The binding site on this ChsH2 rubredoxin-like zinc ribbon domain-containing protein from Actinomycetes poses a problem of mixed chemistry. Its strands and loops present aromatic and aliphatic side chains among tyrosine hydroxyls, arginines and exposed backbone groups, so a binder must cover nonpolar surface without leaving polar atoms unpaired. The starting design is a 73-residue minibinder that meets the site with two helices. All structures and binding effects described here are computed, and none has been measured.

Target sequence: MTTPAIPDARVIGGEWIHRDGDHATLTITKCHNCGSTWFPPRDVCSSCASADTEETTTADHGIAYASTVVRIGPAAFRPPYVLAYVDISDVRVLAHVDALEALPPGTPVTLRVGPIGADENGEFSSYLVAETAGGAR

Starting binder sequence: HVELTPAEIAAVRRQFDDDRDAHFELYAEAVGGLSEEERAAFKEEYRREYGANFETLERQMLRRALEEKRARQ

Predicted complex (target, then binder):
């Protein structure tokens, strides 16, 4: 028996998101010709144009690579908010960050489903990252 | 003298462009209720305002890629 964590939130981009309890993983594409990986999934390699690709799933954690605070943007995302590129498995993903400040490079993060904004119909959610508490033990 | 190749730069920019477009679609889906005219105006505003923020992140990405390449020397 599990306690509902986010039962009524709208989840946007859900076709790529796989929930596993409080964590999430993403569908990505890997090229068998050049070894490149990318998100969101595509049928043709973005680097070498090969169609020899497969879909696979990321880990539920990664490392922040670059980050910034977005100060001017759509009101529904409630600027200021934090975006980061994070390295998860072999792919670099752009995600909202559950934080008030940009993440230093190298910060360990956990991939989750959580609120990224709100409108007159309430909060909406998607994949985002949060700093991993305590790190590895 | 180590610099990023044109292919390396292009790969970073391609990912950035794809991510920007995907992020816009998330926003447009979440806001909802916009007329086609409102959506078009918002898309133009989004590109101008948000583009500056994403360009800052793109610059960080290129800098980090170059730093990593040089560290392998």
């Amino acid at each position: 028996m599990t306690t509902p964590a986010i039962p009524d939130a709208r989840v946007i981009g859900g076709e790529w998101i796989h929930r596993d309890g409080d964590h999430a993983t993403l569908t990505i594409t890997k090229c068998h010709n050049c070894g490149s990986t990318w998100f969101p999934p595509r049928d043709v390699c973005s680097s070498c144009a090969s169609a020899d690709t497969e879909e696979t799933t990321t880990a539920d954690h990664g490392i922040a690579y670059a980050s910034t605070v977005v100060r001017i943007g759509p009101a529904a995302f409630r600027p200021p908010y934090v975006l980061a590129y994070v390295d998860i498995s072999d792919v670099r993903v752009l995600a909202h960050v559950d934080a008030l400040e940009a993440l230093p490079p190298g910060t360990p993060v956990t991939l989750r489903v959580g609120p990224i904004g709100a409108d007159e119909n309430g909060e909406f959610s998607s994949y985002l990252v949060a700093e991993t508490a305590g790190g590895a033990r | 003298h180590v610099e990023l190749t044109p292919a390396e730069i292009a790969a970073v920019r391609r990912q950035f462009d794809d991510d920007r477009d995907a992020h816009f679609e998330l926003y447009a889906e979440a806001v909802g209720g916009l007329s086609e005219e409102e959506r078009a105006a918002f898309k133009e505003e989004y590109r101008r305002e948000y583009g500056a923020n994403f360009e800052t992140l793109e610059r960080q990405m290129l800098r980090r890629a170059l730093e990593e390449k040089r560290a392998r020397q």

Binder helix 1 lies against target Ile12, Phe77, Tyr85 and Leu94, while helix 2 follows the target from Pro74 back to Tyr65. Below, residues belong to the binder unless assigned to the target. Each design is made from the working design, the best so far, and replaces it only if predicted to bind better.

## Design 1: Ala22Phe

Against the target, Ala22Phe makes for a far better predicted binder. Alanine at this helix 1 position has no steady contact, whereas phenylalanine reaches target Trp16, Phe39, Pro40 and Tyr127. Covering part of this ring-rich patch with nonpolar surface probably accounts for the gain. The mutation is kept.

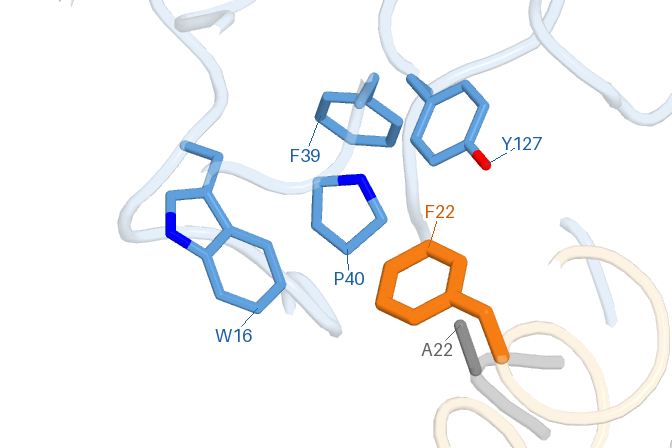
Ala22Phe, with the old side chain in gray, the new in orange, and target Trp16, Phe39, Pro40 and Tyr127 in blue. Here and below, any dashes link polar atoms that lie close in one sampled model; only those that persist from model to model count as bonds in the text.

## Design 2: Leu57Tyr

The binder with Leu57Tyr is predicted to underperform the working design by a wide margin. Leucine, on helix 2, rests against target Ala66, Ser67, Thr68 and Tyr85; tyrosine exchanges target Ala66 for Leu94. Its rigid, hydroxyl-bearing ring may fit poorly between the helix and these strands. Leu57 stays.

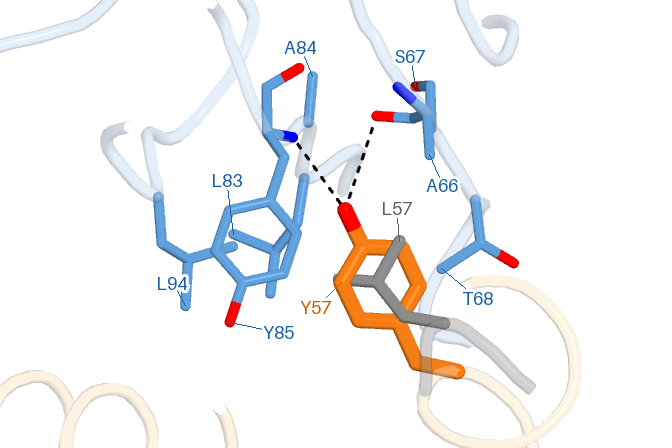
Leu57Tyr among target Ala66, Ser67, Thr68, Tyr85 and Leu94.

## Design 3: Phe16Val

The prediction for Phe16Val is a large improvement. Both side chains touch target Tyr85 from helix 1, but with valine, Gln15 also reaches that tyrosine and His23 meets target Leu83, while Leu57 leaves target Ala66. The smaller residue plausibly lets the helix settle more comfortably. Val16 is carried forward.

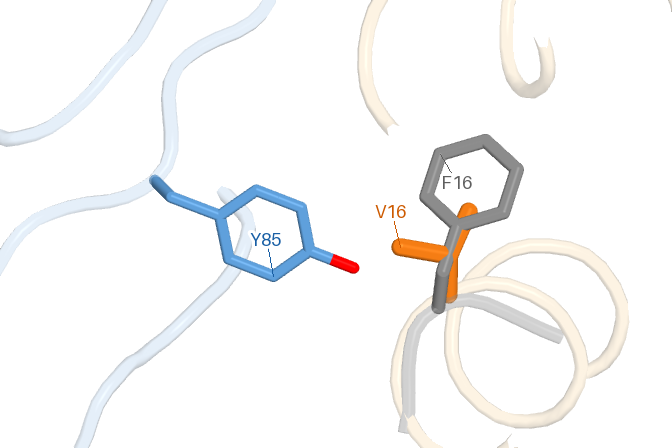
Phe16Val beside target Tyr85.

## Design 4: Tyr50Met

Following Tyr50Met, the binder is expected to hold the target about as strongly as before. Tyrosine on helix 2 covers target Ile72, Gly73 and Pro74; methionine covers target Val70 and Pro74, and Glu49 picks up the glycine. The trade appears even, and it is not adopted here.

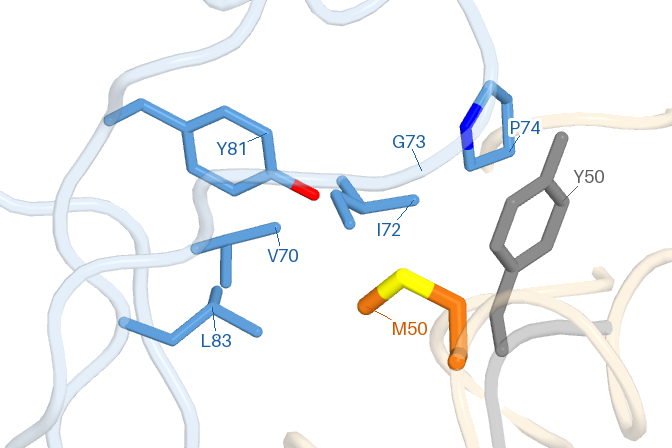
Tyr50Met near target Val70, Ile72, Gly73 and Pro74.

## Design 5: Val2Leu, Val16Phe, Glu55Arg, Gln60Arg

Together, Val2Leu, Val16Phe, Glu55Arg and Gln60Arg make for a far worse predicted binder. Positions 2 and 55 have no steady target contact in either form, and Arg60 preserves glutamine's hydrogen bond to the backbone of target Ser67. Given design 3, the return of phenylalanine beside target Tyr85 is the likeliest cause, although this design does not isolate it. All four are discarded.

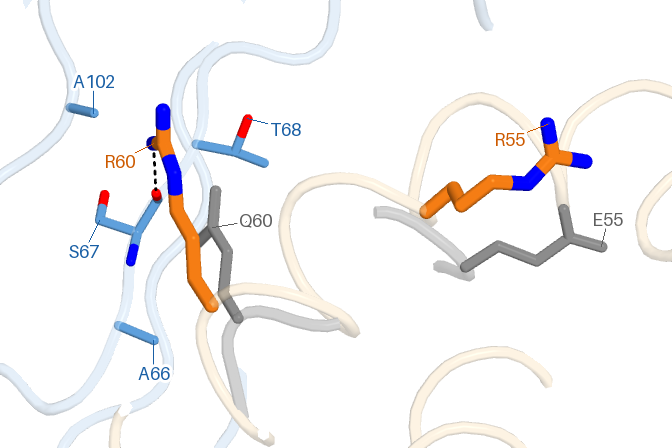
Gln60Arg and Glu55Arg, with target Ala66, Ser67, Thr68 and Ala102.

## Design 6: Thr56Val

The binder with Thr56Val roughly matches the working design in predicted binding. Either side chain only grazes target Thr68 from helix 2, so replacing a hydroxyl with a methyl probably buries little extra surface. Thr56 remains.

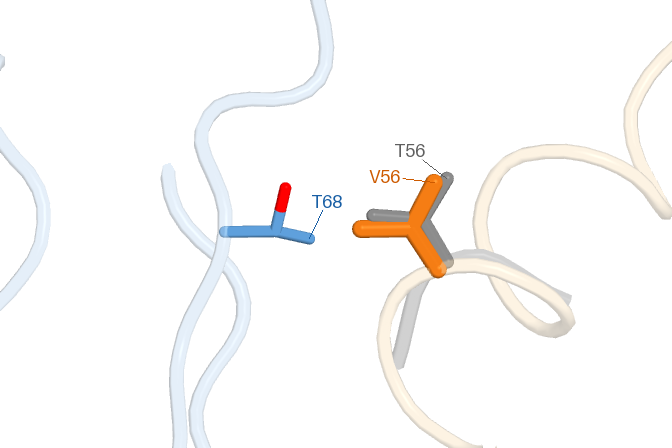
Thr56Val beside target Thr68.

## Design 7: Phe22Met, Tyr27Leu, Tyr50Met, Asn53Ser

The computed result for Phe22Met, Tyr27Leu, Tyr50Met and Asn53Ser is an improvement. On helix 1, Met22 retains target Trp16 and Pro40 but releases Phe39 and Tyr127, and Leu27 covers target Pro74 and Phe77 as tyrosine does. On helix 2, Met50 shifts to target Val70 and Pro74, while Glu49 gains target Gly73 and Pro74. Ser53 still touches target Val70 but lacks asparagine's hydrogen bond to the backbone of target Ile72.

Slimmer side chains may fit better around this target loop, but the contacts do not clearly explain the gain, and no single mutation can be credited. All four enter the working design.

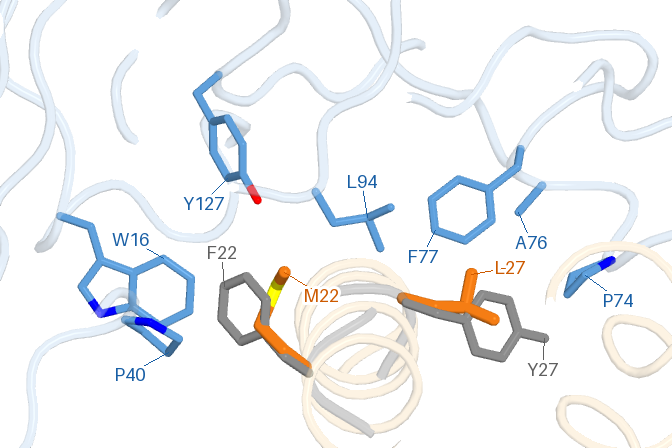
Phe22Met and Tyr27Leu, with target Trp16, Pro40, Pro74 and Phe77.

## Design 8: Val16Phe

Following Val16Phe, the binder is predicted to bind much more weakly. Both residues contact target Tyr85, so the penalty presumably comes from accommodating the larger ring. This mirrors design 3 in a different background and supports the reading of design 5. Val16 stays.

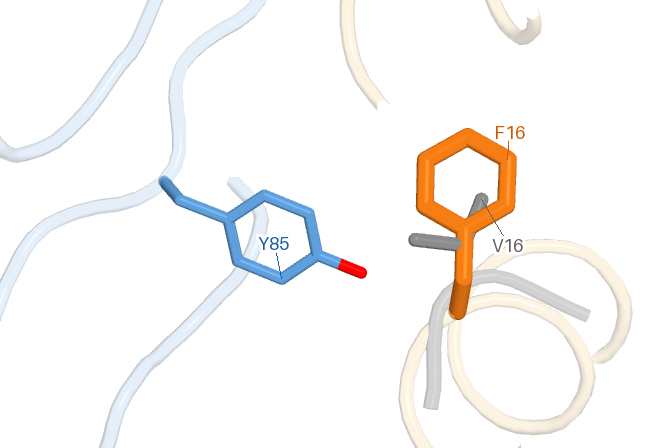
Val16Phe next to target Tyr85.

## Design 9: Met22Val

Against the target, Met22Val makes for an essentially unchanged binder in the prediction. Valine still reaches target Trp16 and Pro40, suggesting that a modest nonpolar side chain suffices. Elsewhere, Leu26 gains target Tyr127, while Gln15 and Met61 lose contacts with target Arg92. Met22 is retained.

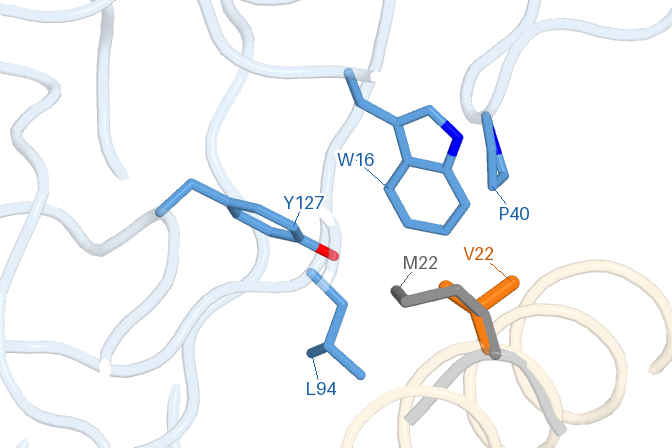
Met22Val near target Trp16, Pro40, Leu94 and Tyr127.

## Design 10: Glu29Phe, Met50Tyr, Arg64Glu, Glu68Tyr

The binder with Glu29Phe, Met50Tyr, Arg64Glu and Glu68Tyr is predicted to fall far short of the working design. It cannot be placed reliably on the target, so its new contacts are unknown. In the working design, Glu29 hydrogen-bonds to the backbone of target Gly13, Met50 covers target Val70 and Pro74, and Arg64 and Glu68 both hydrogen-bond to target Tyr65. Disturbing these separate patches at once may be too costly. None of the mutations is kept.

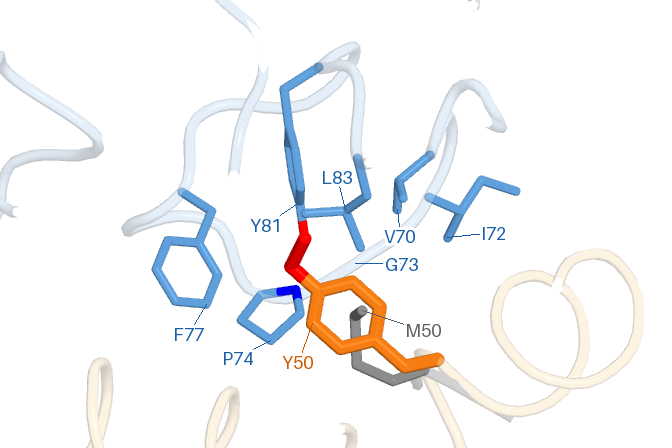
Met50Tyr, with target Val70, Ile72, Gly73 and Pro74.

## Design 11: Asp19Ala

Asp19Ala amounts to a predicted setback. Alanine on helix 1 still touches target Tyr85 and Leu94 but cannot make aspartate's hydrogen bond to the tyrosine. Nearby, Gln15 loses its bond to the backbone of target Arg92, and its own backbone bonds to target Tyr85. A carboxylate is probably the better partner for that tyrosine, and Asp19 stays.

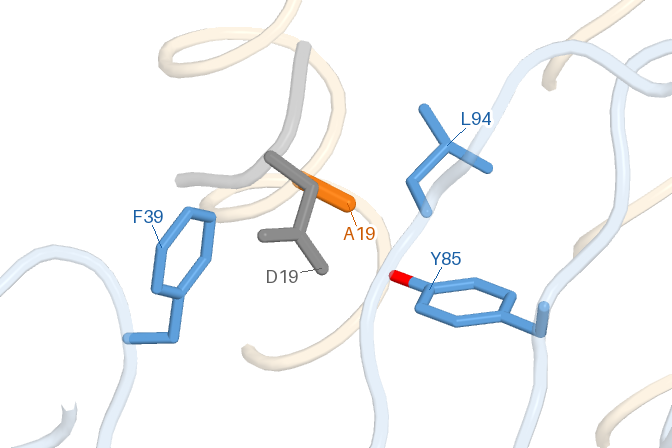
Asp19Ala among target Phe39, Tyr85 and Leu94.

## Design 12: Ala65Tyr

Following Ala65Tyr, modelled binding is about as strong as before. Binder residue 65, late in helix 2, hydrogen-bonds to target Tyr65 through its own backbone with either side chain. The added ring finds no steady partner and is not kept.

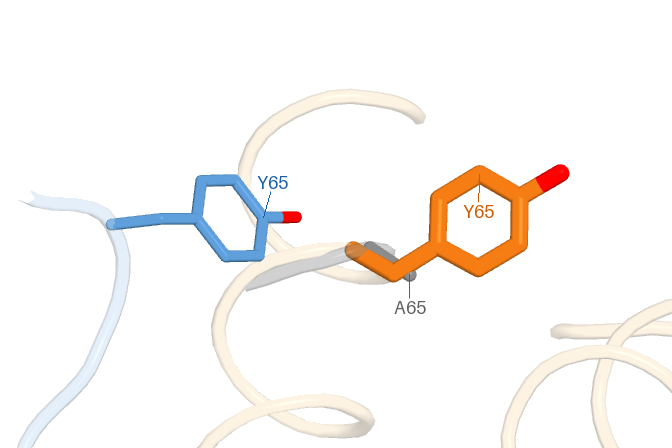
Binder mutation Ala65Tyr beside target Tyr65.

## Design 13: Glu29Asp, Gln60Arg, Met61Gly, Glu68Leu

Combined, Glu29Asp, Gln60Arg, Met61Gly and Glu68Leu make for a binder of similar predicted strength. The shorter Asp29 loses the bond to target Gly13 and only brushes target Ile12, while Arg60 keeps the bond to target Ser67. Gly61 gives up packing against target Tyr65, Tyr85 and Arg92 but bonds to target Tyr65 through its backbone. Leu68 still rests on that ring, although positions 64 and 68 lose their hydrogen bonds to the residue. The contacts do not explain why these losses cost so little. The set is not adopted.

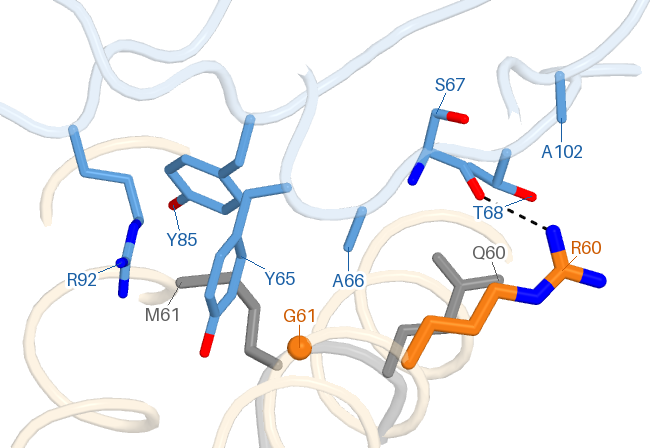
Met61Gly and Gln60Arg, with target Tyr65, Ser67, Tyr85 and Arg92.

## Design 14: Ala30Glu

The binder with Ala30Glu is expected to be about level with the working design. Glutamate on helix 1 keeps contact with target Ile12 and Phe124 and replaces a backbone hydrogen bond to target Arg10 with a salt bridge. It also approaches target Asp119, whose like charge may cancel the benefit. Ala30 remains.

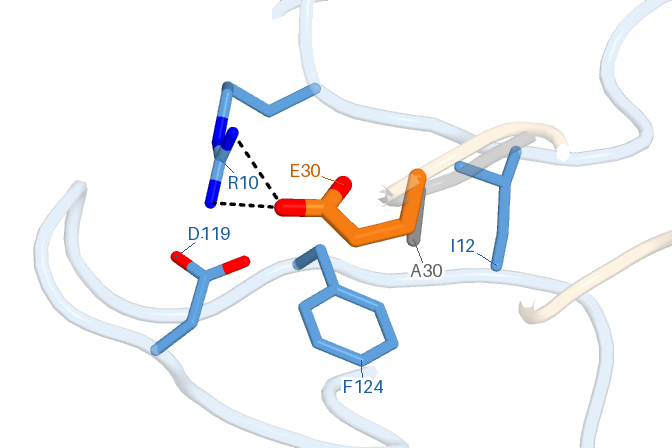
Ala30Glu among target Arg10, Ile12, Asp119 and Phe124.

## Design 15: Arg64Leu

Arg64Leu is computed to be a neutral change. Leucine on helix 2 preserves packing against target Tyr65 and Pro105 and adds target Ala66, but loses arginine's hydrogen bond to the tyrosine's backbone. Nonpolar contact may compensate for the missing bond. Arg64 stays.

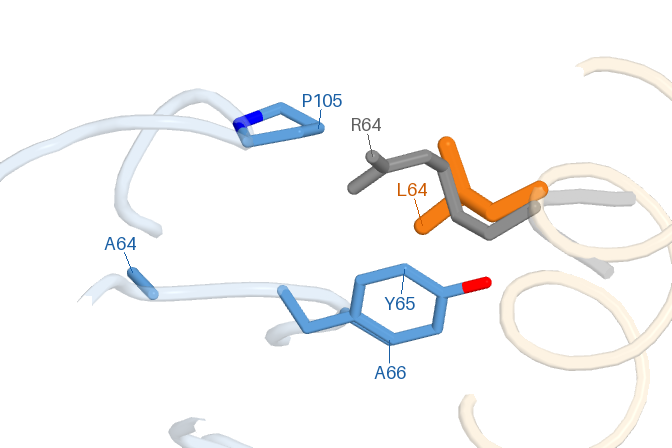
Arg64Leu near target Ala64, Tyr65, Ala66 and Pro105.

## Design 16: Gln15Val

Following Gln15Val, predicted affinity is about the same. Glutamine on helix 1 lies against target Tyr85 and bonds to the backbone of target Arg92, whereas valine merely skims the tyrosine. Those glutamine contacts therefore seem dispensable, though Gln15 is retained.

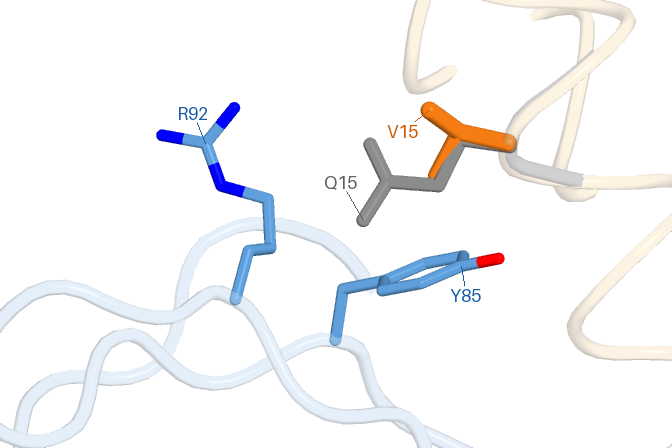
Gln15Val beside target Tyr85 and Arg92.

## Design 17: Asp18Glu

Against the target, Asp18Glu makes for a binder with little change in computed affinity. Aspartate on helix 1 has no steady contact, while the longer glutamate forms a salt bridge with target Arg42. The cost of desolvating and ordering both side chains may offset their attraction. The mutation is not kept.

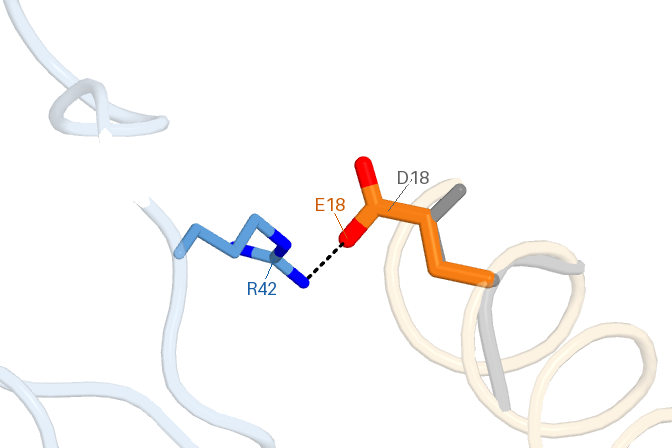
Asp18Glu beside target Arg42.

## Design 18: Met61Thr

The binder with Met61Thr is predicted to roughly match the working design. The shorter threonine on helix 2 keeps target Tyr65 but no longer reaches target Tyr85 or Arg92. Among other shifts, Met22 gains target Leu94 and Ser53 loses target Val70. As in design 13, methionine's reach appears unnecessary, but Met61 remains.

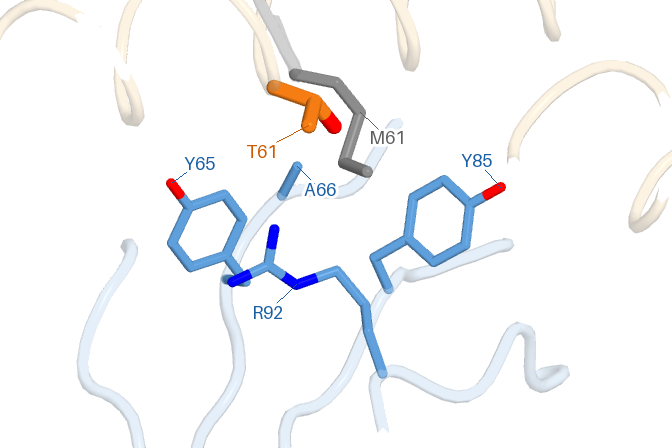
Met61Thr among target Tyr65, Ala66, Tyr85 and Arg92.

## Design 19: Asp18Glu, Asp19Leu, Met50Ser, Gln60Arg

The prediction for Asp18Glu, Asp19Leu, Met50Ser and Gln60Arg is a large setback. Glu18 finds no steady partner here, and Arg60 keeps the bond to target Ser67. Leu19 touches target Tyr85 without hydrogen-bonding to it and moves from target Leu94 to Val93. Ser50 abandons target Val70 and Pro74, scarcely reaching Ile72, and Met22 loses target Trp16. Positions 19 and 50 are the likeliest contributors, though their effects cannot be separated. The set is discarded.

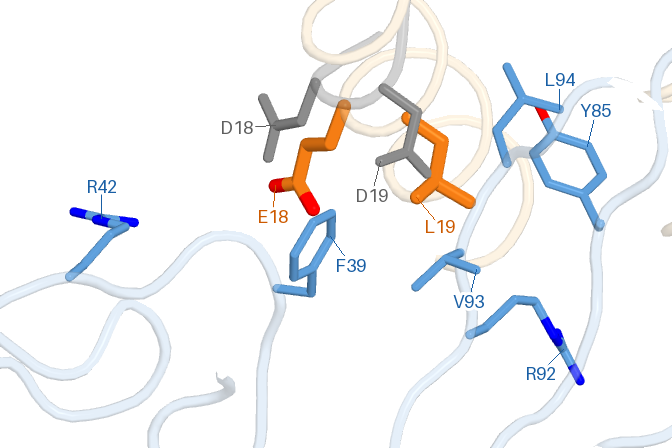
Asp19Leu and Asp18Glu, with target Arg42, Tyr85, Val93 and Leu94.

## The resulting binder

The best design overall is design 7, which differs from the start by Phe16Val, Ala22Met, Tyr27Leu, Tyr50Met and Asn53Ser. It is predicted to bind far better than the starting design, and its interface is modelled with confidence.

Final binder sequence: HVELTPAEIAAVRRQVDDDRDMHFELLAEAVGGLSEEERAAFKEEYRREMGASFETLERQMLRRALEEKRARQ

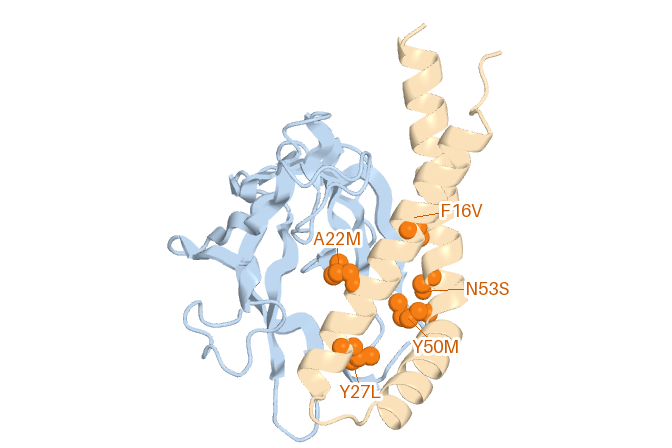
The final complex, with the target in pale blue, the binder in pale orange and side chains that differ from the start as orange spheres.

On helix 1, the predictions favor a compact valine at 16 and a hydrogen-bonding aspartate at 19, both against target Tyr85, and a nonpolar residue at 22 that reaches target Trp16 and Pro40. On helix 2, they favor leucine over tyrosine at 57. Around target Pro74, they favor Leu27, Met50 and Ser53 as a group introduced with Met22. His23, Leu26, Tyr46, Glu49 and Phe54 also line the interface, but their preferences are untested.

Single mutations at 15, 18, 30, 56, 61, 64 and 65 barely alter predicted binding, even when they add a salt bridge. The predictions argue against phenylalanine at 16, tyrosine at 57 and removal of the carboxylate at 19. Less specifically, they caution against serine at 50 and against replacing the polar residues at 29, 64 and 68 with aromatic or oppositely charged ones all at once.